Side-chain substitutions in a minibinder against a Sneathiella DUF427 protein

The target is a DUF427 domain-containing protein from Sneathiella, and the sequence used here may represent just one domain of it. The binding site combines an exposed strand edge, the loops around it and a short helical stretch near the N-terminus. All structures here are modelled, and every effect on binding comes from a calculated interface score rather than from an experiment.

Target sequence: MQSAPGFTNNPAHKIVISLSSKRCHIFCDDQLIASTENALELDESGYATRYYIPLSDCTQSFFVPSDHTTYCPFKGHARYWSLMVGGRKIKNAVWGYDAPFNECAALKDHVCFYTELEGFDLRAD

Starting binder, 71 residues: MKLIYSEENELSDKLREAEDEDDIIEILFENLKPGEWFEMSYDSDEDILYVNVFDEEDGERRYSFEFDPNV

The two are predicted to dock like this:
Amino acid sequence: MQSAPGFTNNPAHKIVISLSSKRCHIFCDDQLIASTENALELDESGYATRYYIPLSDCTQSFFVPSDHTTYCPFKGHARYWSLMVGGRKIKNAVWGYDAPFNECAALKDHVCFYTELEGFDLRAD
Amino acid sequence: MKLIYSEENELSDKLREAEDEDDIIEILFENLKPGEWFEMSYDSDEDILYVNVFDEEDGERRYSFEFDPNV
């Protein structure tokens, strides 16, 4: 488990992770792909709130592993999945951190959906 | 790991010597100015590693680099 090196160069950058009080449902093309009462809310400087969903609360039969990856100096390496919903593949729509940096350790075993993509409906209530 | 595209700058000369991703990360942290950060993105369809450097004050992308990760 590793401290995030990005904060050394950017100590004013803020990431706050908190347990959401909302019930979260994610639909894609009218299919329910995730439903949870245990979402995390991630608030990051310059970005809108992201909901991170326990992987165990997702319908993983929709998930297709992807070789796409990213590196964030605050969160770590992200791995990706595409979604296959009704014969439509939505590339790299899901990401998560298998080994997040210490400051984001809560993200382990959670995923986030790129809900700005066409067909997504995120309901947090 | 081989640098295949860069905007011209002193950082590109150092990045050209990187042999793997850890080298890229180390070089960036040693040479970025305070308030700059970077993100990396591997595009598996193109087989290209993208590296983008940003400035916290205006949020603008300052530099862009592309690597062939399989050389």

In the starting model, the binder's second strand pairs with the target's strand edge. Binder Met40 makes backbone hydrogen bonding with target Tyr71, and the backbone of binder Tyr42 bonds to target Thr69 and His68. The side chains of binder Ile25, Phe38 and Met40 gather around target Tyr71, while binder Trp37 lies against target Pro73 and Phe74. From the second helix, binder Phe29 reaches target Pro5, Gly6 and Pro73, and binder Glu21 hydrogen-bonds to target His77.

At one end of the interface, binder Gly35 bonds through its backbone to target Asn9 and Asn10, and binder Glu56 also bonds to Asn10. At the other, binder Tyr42 and Ser44 rest against target Asp67, and binder Asp45 forms a salt bridge with target Lys91. All substitutions are in the binder. Each mutant is built on and compared with the parent, meaning the best design so far, which is initially this one.

The first mutant carries p.Asp45Glu and p.Glu56Tyr, and its predicted affinity is much lower than the parent's. The model cannot place it reliably, so there are no new contacts to read. Glutamate keeps the charge that faced target Lys91 but extends it by a methylene, while tyrosine puts a bulky ring where a carboxylate bonded to target Asn10. Either could upset the fit.

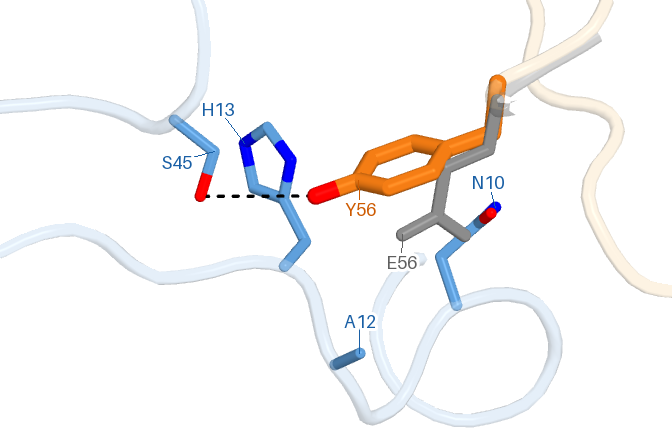
The p.Glu56Tyr substitution near target Asn10 and His13, with the old side chain in gray, the new one in orange and target residues in blue. Only one of the repeated predictions is pictured each time, with dashes for its possible hydrogen bonds; the text follows the consensus of the predictions, so the two can differ.

With p.Glu21Asp and p.Phe29Tyr, the mutant scores far below the parent. The shorter Asp21 loses the hydrogen bond to target His77 and finds no consistent replacement. Binder Tyr29 stays against target Pro5 and Pro73 and gains a hydrogen bond to target Tyr71, but leaves Gly6. The pair does not reveal which change costs more.

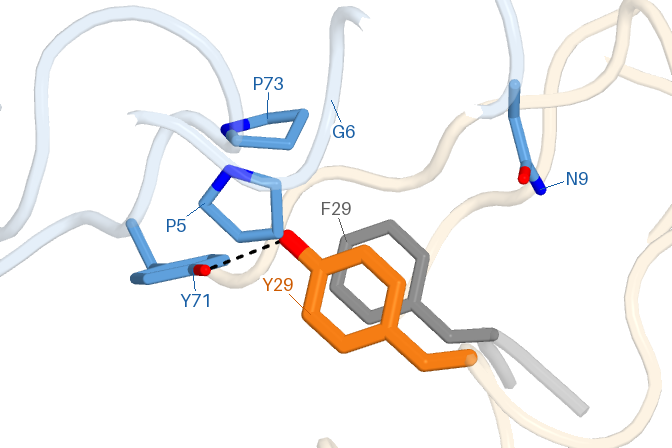
The p.Phe29Tyr substitution with target Pro5, Gly6, Tyr71 and Pro73.

Pairing p.Phe29Tyr with p.Phe38Asn gives a mutant that is inferior by the score. Here binder Tyr29 lies against target Pro5 and Thr8, away from Gly6 and Pro73. Binder Asn38 only grazes target Tyr71 and Pro73, whereas the phenylalanine sat firmly against Tyr71. A small polar amide is a poor stand-in for an aromatic ring, and the nonpolar core of the interface appears to be thinned at both positions.

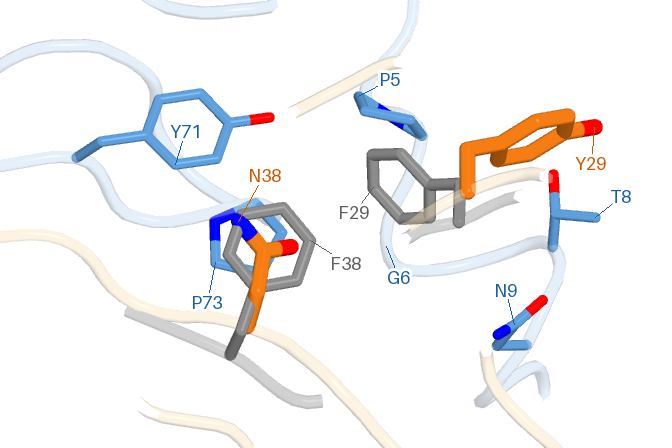
The p.Phe29Tyr and p.Phe38Asn substitutions with target Pro5, Thr8, Tyr71 and Pro73.

The combination of p.Met40Ala and p.Tyr42Lys is strongly disfavored by the calculation. Both positions keep their backbone hydrogen bonds, but Ala40 has no side-chain contact with target Tyr71, and Lys42 neither covers target Asp67 nor forms a salt bridge with it. Elsewhere, binder Glu21 loses target His77, Phe29 loses Gly6, and Gly35 loses Asn9. New contacts appear with target Asn9, His13 and Thr70, without rescuing the score. Strand pairing alone is evidently not enough.

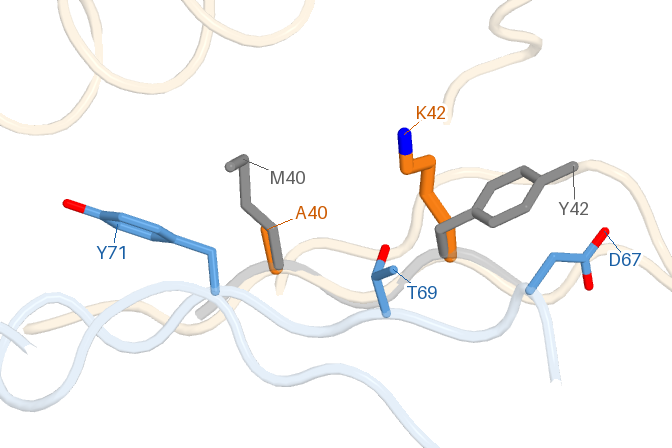
The p.Met40Ala and p.Tyr42Lys substitutions beside target Asp67, Thr69 and Tyr71.

Predicted affinity is lower for the mutant with p.Glu21Lys and p.Leu32Gln. The charge reversal leaves binder Lys21 merely brushing target Thr69 and His77, without the former hydrogen bond. Binder Gln32 lies against target Asn9 and hydrogen-bonds to it, which looks like a gain over the faint contact made by leucine. However, the nearby backbone of binder Gly35 gives up its bond to target Asn10, so the loop may simply be trading one interaction for another.

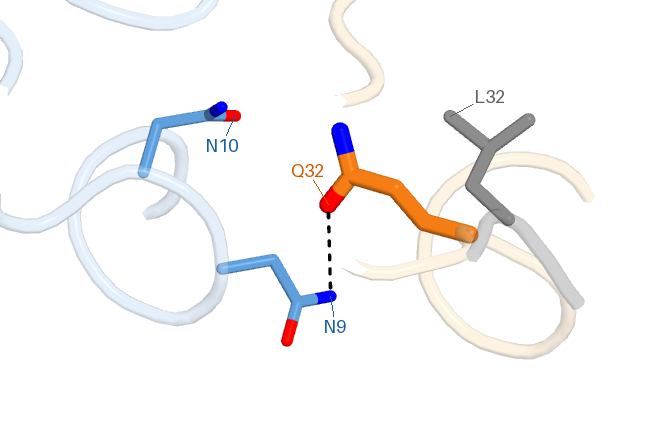
The p.Leu32Gln substitution next to target Asn9 and Asn10.

Next come p.Ile25Val and p.Tyr42Lys, which together are greatly inferior by the score. No dependable binding arrangement emerges. Valine removes a carbon from the side chain that met target Tyr71, and lysine again replaces the ring over target Asp67. Both mutants with Lys42 fare very poorly, which casts suspicion on it, although each also trims a neighbor of Tyr71.

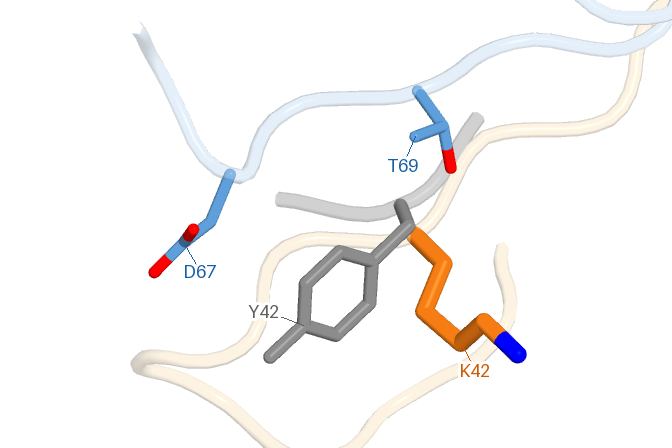
The p.Tyr42Lys substitution with target Asp67 and Thr69.

A mutant bearing p.Gly35Thr and p.Asp43Arg scores below the parent. Binder Thr35 loses the backbone bonds to target Asn9 and Asn10, keeping only a slight contact with Asn10. Glycine can adopt backbone angles that a beta-branched residue resists, which may matter in this loop. Binder Arg43 engages target His68 no better than aspartate did. Binder Tyr42 also comes away from target Asp67, while Phe29 gains contact with target Asn9 and Phe38 with Pro73.

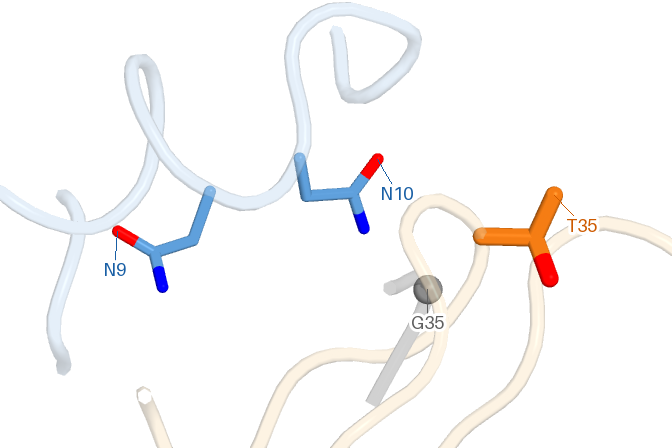
The p.Gly35Thr substitution beside target Asn9 and Asn10.

On its own, p.Phe29Tyr gives a much lower predicted affinity. Binder Tyr29 keeps target Pro5 and hydrogen-bonds to target Tyr71, but loses Gly6 and Pro73, while the backbone of binder Lys33 picks up target Asn9. The only chemical difference is a hydroxyl at the tip of the ring, so this substitution is enough for a large penalty. A reasonable inference is that the longer side chain cannot settle where phenylalanine did.

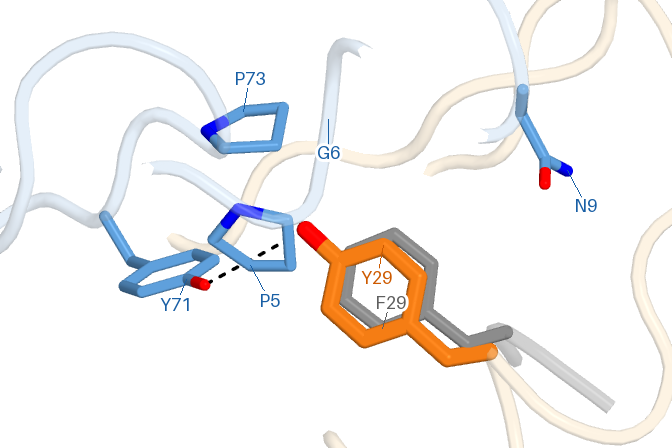
The p.Phe29Tyr substitution among target Pro5, Gly6, Asn9, Tyr71 and Pro73.

When p.Phe29Tyr is joined by p.Tyr42Ser, the calculation heavily disfavors the mutant. Its position on the target is too uncertain to interpret. Serine removes the ring that lay over target Asp67, but Tyr29 is already costly alone, so the serine's share cannot be judged.

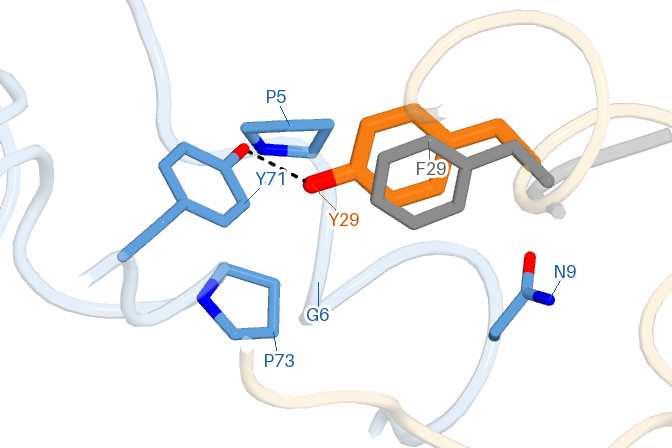
The p.Phe29Tyr substitution in relation to target Pro5, Gly6 and Pro73.

The p.Lys33Arg and p.Phe38Trp mutant scores far below the parent. It too lacks a trustworthy docked model. Arginine preserves the charge of a residue that hardly met target Asn9, whereas tryptophan enlarges a ring already seated against target Tyr71. Crowding at position 38 is the more natural suspect, though it is not tested separately.

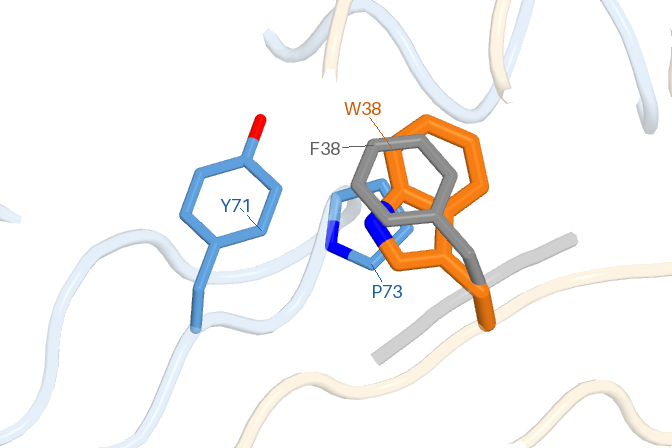
The p.Phe38Trp substitution beside target Tyr71 and Pro73.

Introducing p.Leu32Val with p.Phe38Val leaves predicted affinity far lower. Again the model finds no convincing placement. Binder Leu32 had little contact with target Asn9 to lose, but valine at position 38 would cover much less of target Tyr71. Smaller, larger and polar replacements for Phe38 have now all appeared in poorer mutants, always with a second substitution.

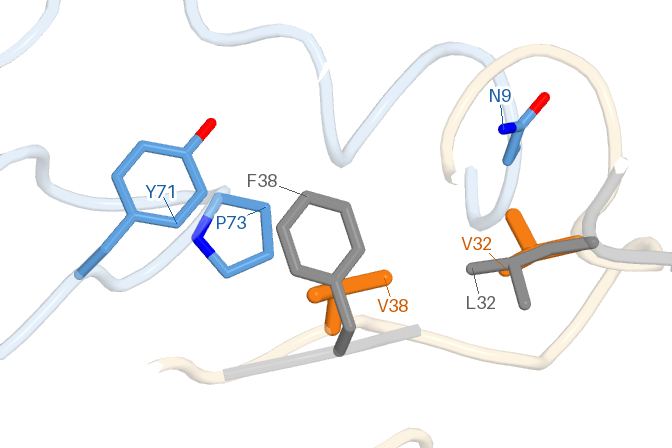
The p.Leu32Val and p.Phe38Val substitutions with target Asn9, Tyr71 and Pro73.

The mutant with p.Phe29His and p.Met40Val scores above the parent. Binder His29 hydrogen-bonds to target Tyr71 while remaining against Pro5 and Pro73, though not Gly6. Tyrosine showed the same contacts in one poor mutant, so any advantage of histidine may lie in its smaller ring. Binder Val40 loses methionine's side-chain contact with Tyr71 but keeps the backbone pairing, and beta-branching generally suits a strand.

Around these changes, binder Phe38 gains target Pro73, and the backbones of binder Lys33 and Glu36 bond to target Asn9. The bonds from binder Glu21 to target His77 and from Gly35 to Asn10 disappear, so neither seems indispensable. The credit cannot be divided between the substitutions, and both pass into the new parent.

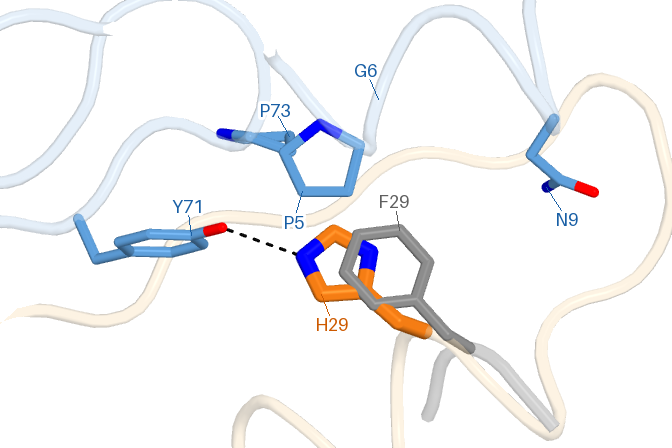
The p.Phe29His substitution with target Pro5, Tyr71 and Pro73.

On this background, p.Ile25Phe with p.Asp45Ser is markedly inferior by the score. Binder Phe25 reaches target His77 as well as Tyr71, and Val40 now touches Tyr71, but His29 loses both its bond to Tyr71 and its contact with Pro73, perhaps displaced by the larger ring. Neutral Ser45 cannot maintain the salt bridge with target Lys91. Nearby, binder Tyr42 leaves target Asp67, and binder Asp43 bonds to target His68 while coming close to the like charge of Asp67. Both regions offer plausible causes.

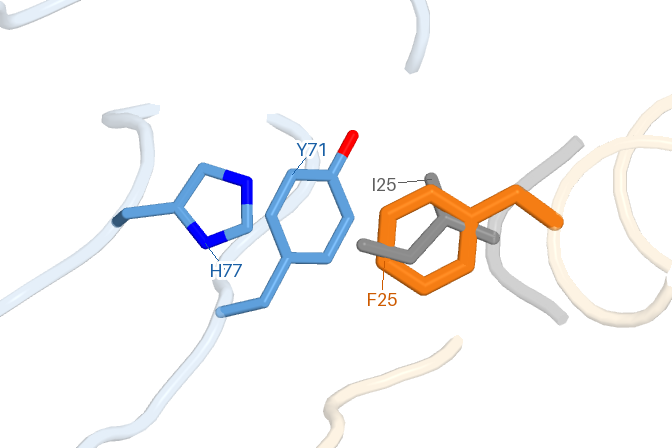
The p.Ile25Phe substitution next to target Tyr71 and His77.

The single substitution p.Glu56Ser scores about level with the parent. Glutamate rests against target Asn10 in this parent, and the shorter serine scarcely reaches it. That contact therefore seems to contribute little, and the parent keeps Glu56.

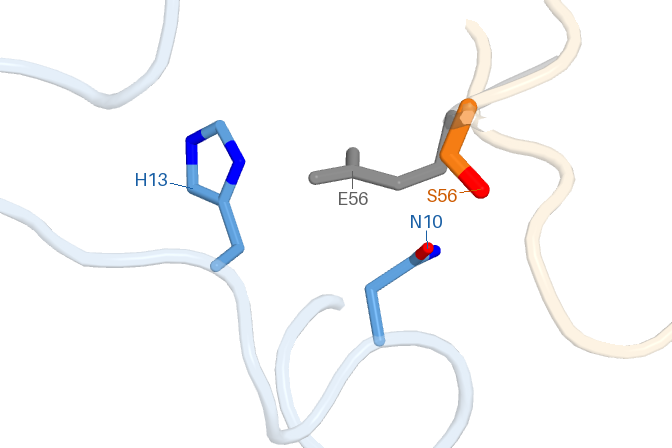
The p.Glu56Ser substitution near target Asn10 and His13.

With p.Asp58Thr alone, predicted affinity is higher. Neither side chain has a persistent contact with the target. The visible change is elsewhere, as backbone bonding to target Asn9 shifts from binder Lys33 and Glu36 to Leu32. Removing a negative charge from an acidic binder loop could act indirectly, but the contacts do not explain the gain. Thr58 is carried forward.

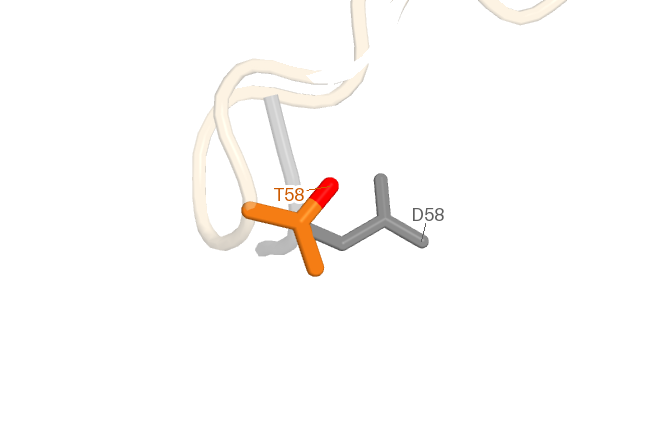
The p.Asp58Thr substitution, with no target residue close enough to be drawn.

Adding p.Asp43Glu and p.Glu56Asn produces a mutant that is superior by the score. The extra methylene lets binder Glu43 lie against target His68 and hydrogen-bond to it, where aspartate made only glancing contact. In the current parent, binder Glu56 touches and bonds to target His13. Asn56 keeps a bond to His13 while also resting against and bonding to target Asn10, which suits an amide that can both donate and accept. Binder Glu39 gains contact with target Thr70, and Phe38 loses Pro73. Either substitution or both may be responsible, and this mutant becomes the parent.

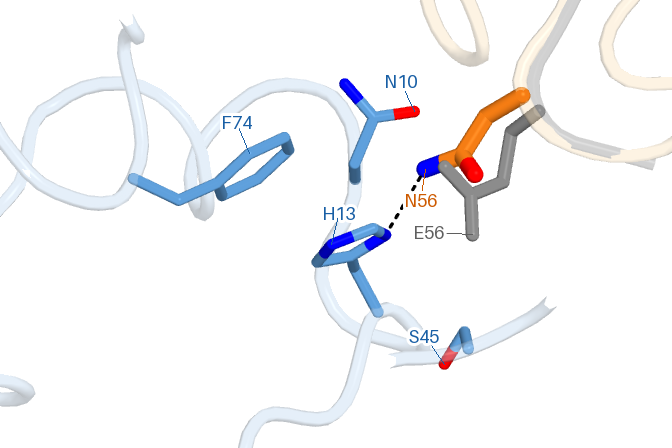
The p.Glu56Asn substitution with target Asn10 and His13.

Tested by itself on this parent, p.Leu32Gln is strongly disfavored by the calculation. Binder Gln32 again lies against target Asn9 and hydrogen-bonds to it, replacing the backbone bond made by leucine, while binder Asn56 loses target His13. In both mutants containing Gln32, a bond elsewhere at this end of the interface is lost. Leucine may help hold the binder's loop in shape, a role that a polar side chain would fill poorly.

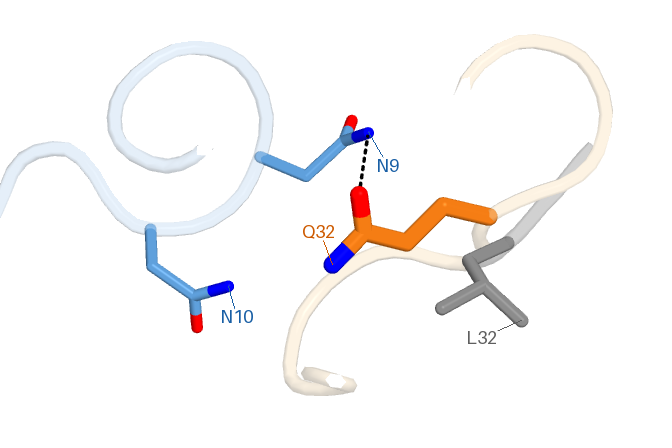
The p.Leu32Gln substitution alongside target Asn9 and Asn10.

The p.Ser44Arg mutant has a lower predicted affinity than the parent. Binder Arg44 keeps serine's contact with target Asp67 and adds a salt bridge to it. Binder Glu43 also pairs with target Lys91, and Ser41 meets target Thr70, but Tyr42 is no longer against Asp67. Exposed salt bridges often yield little once desolvation and side-chain ordering are paid for, and these may not make up for the lost ring contact.

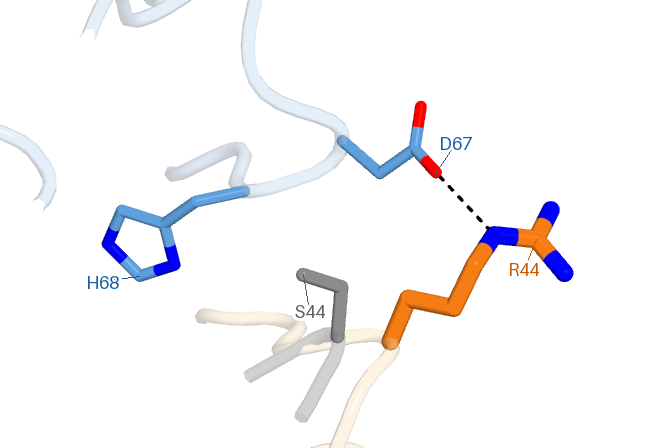
The p.Ser44Arg substitution beside target Asp67 and His68.

Together, p.Leu32Ile and p.Lys33Arg leave predicted affinity essentially unchanged. Binder Ile32 preserves the backbone bond to target Asn9 and adds close contact with it, and the backbone of Arg33 bonds to the same residue, which lysine only brushed. These conservative changes keep the loop's hydrophobic and basic character and seem tolerated, but the parent is retained.

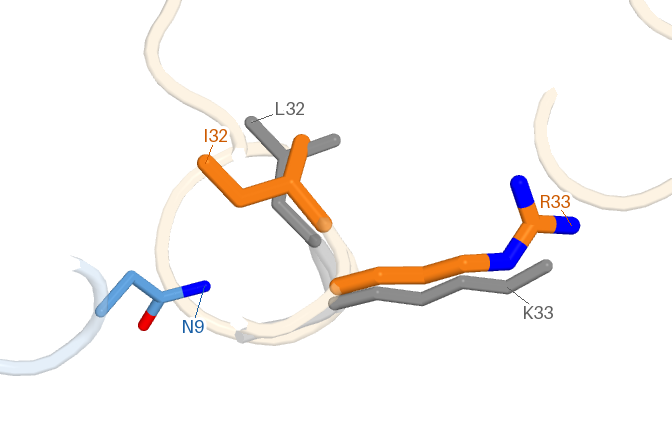
The p.Leu32Ile and p.Lys33Arg substitutions around target Asn9.

The best design overall carries p.Phe29His, p.Met40Val, p.Asp43Glu, p.Glu56Asn and p.Asp58Thr. It scores far above the starting binder, and its interface is predicted with confidence.

Final binder sequence: MKLIYSEENELSDKLREAEDEDDIIEILHENLKPGEWFEVSYESDEDILYVNVFDNETGERRYSFEFDPNV

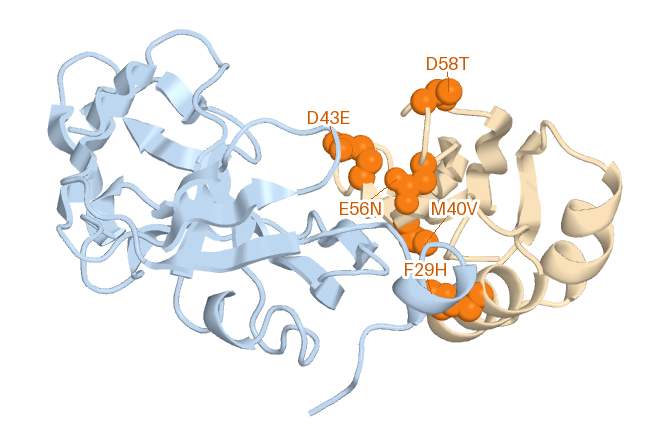
The final complex, with the target in pale blue, the binder in pale orange and the side chains that differ from the start as orange spheres.

For this target, the predictions favor a binder strand paired with the Thr69 to Tyr71 edge through the backbone of binder positions 40 and 42, with closely fitted side chains around target Tyr71 and Pro73. Binder Ile25, Trp37 and Phe38 supply the nonpolar surface; Trp37 is never varied, and the evidence for the other two comes from paired substitutions. Position 29 suits a compact ring, either phenylalanine or, in company with Val40, histidine. Tyrosine is the one to avoid there.

At one end, the calculation favors binder Tyr42 and a small Ser44 against target Asp67, with acidic Glu43 and Asp45 facing target His68 and Lys91. At the other, it favors a hydrophobic residue at binder position 32 and glycine at 35, whose backbones meet target Asn9, with Asn56 bridging target Asn10 and His13. Thr58 helps the score without touching the target. Resizing the side chains around Tyr71 is risky, and so is adding a polar contact that disturbs its neighbors: Tyr29, Gln32 and Arg44 each gain a hydrogen bond or salt bridge, and each lowers predicted affinity.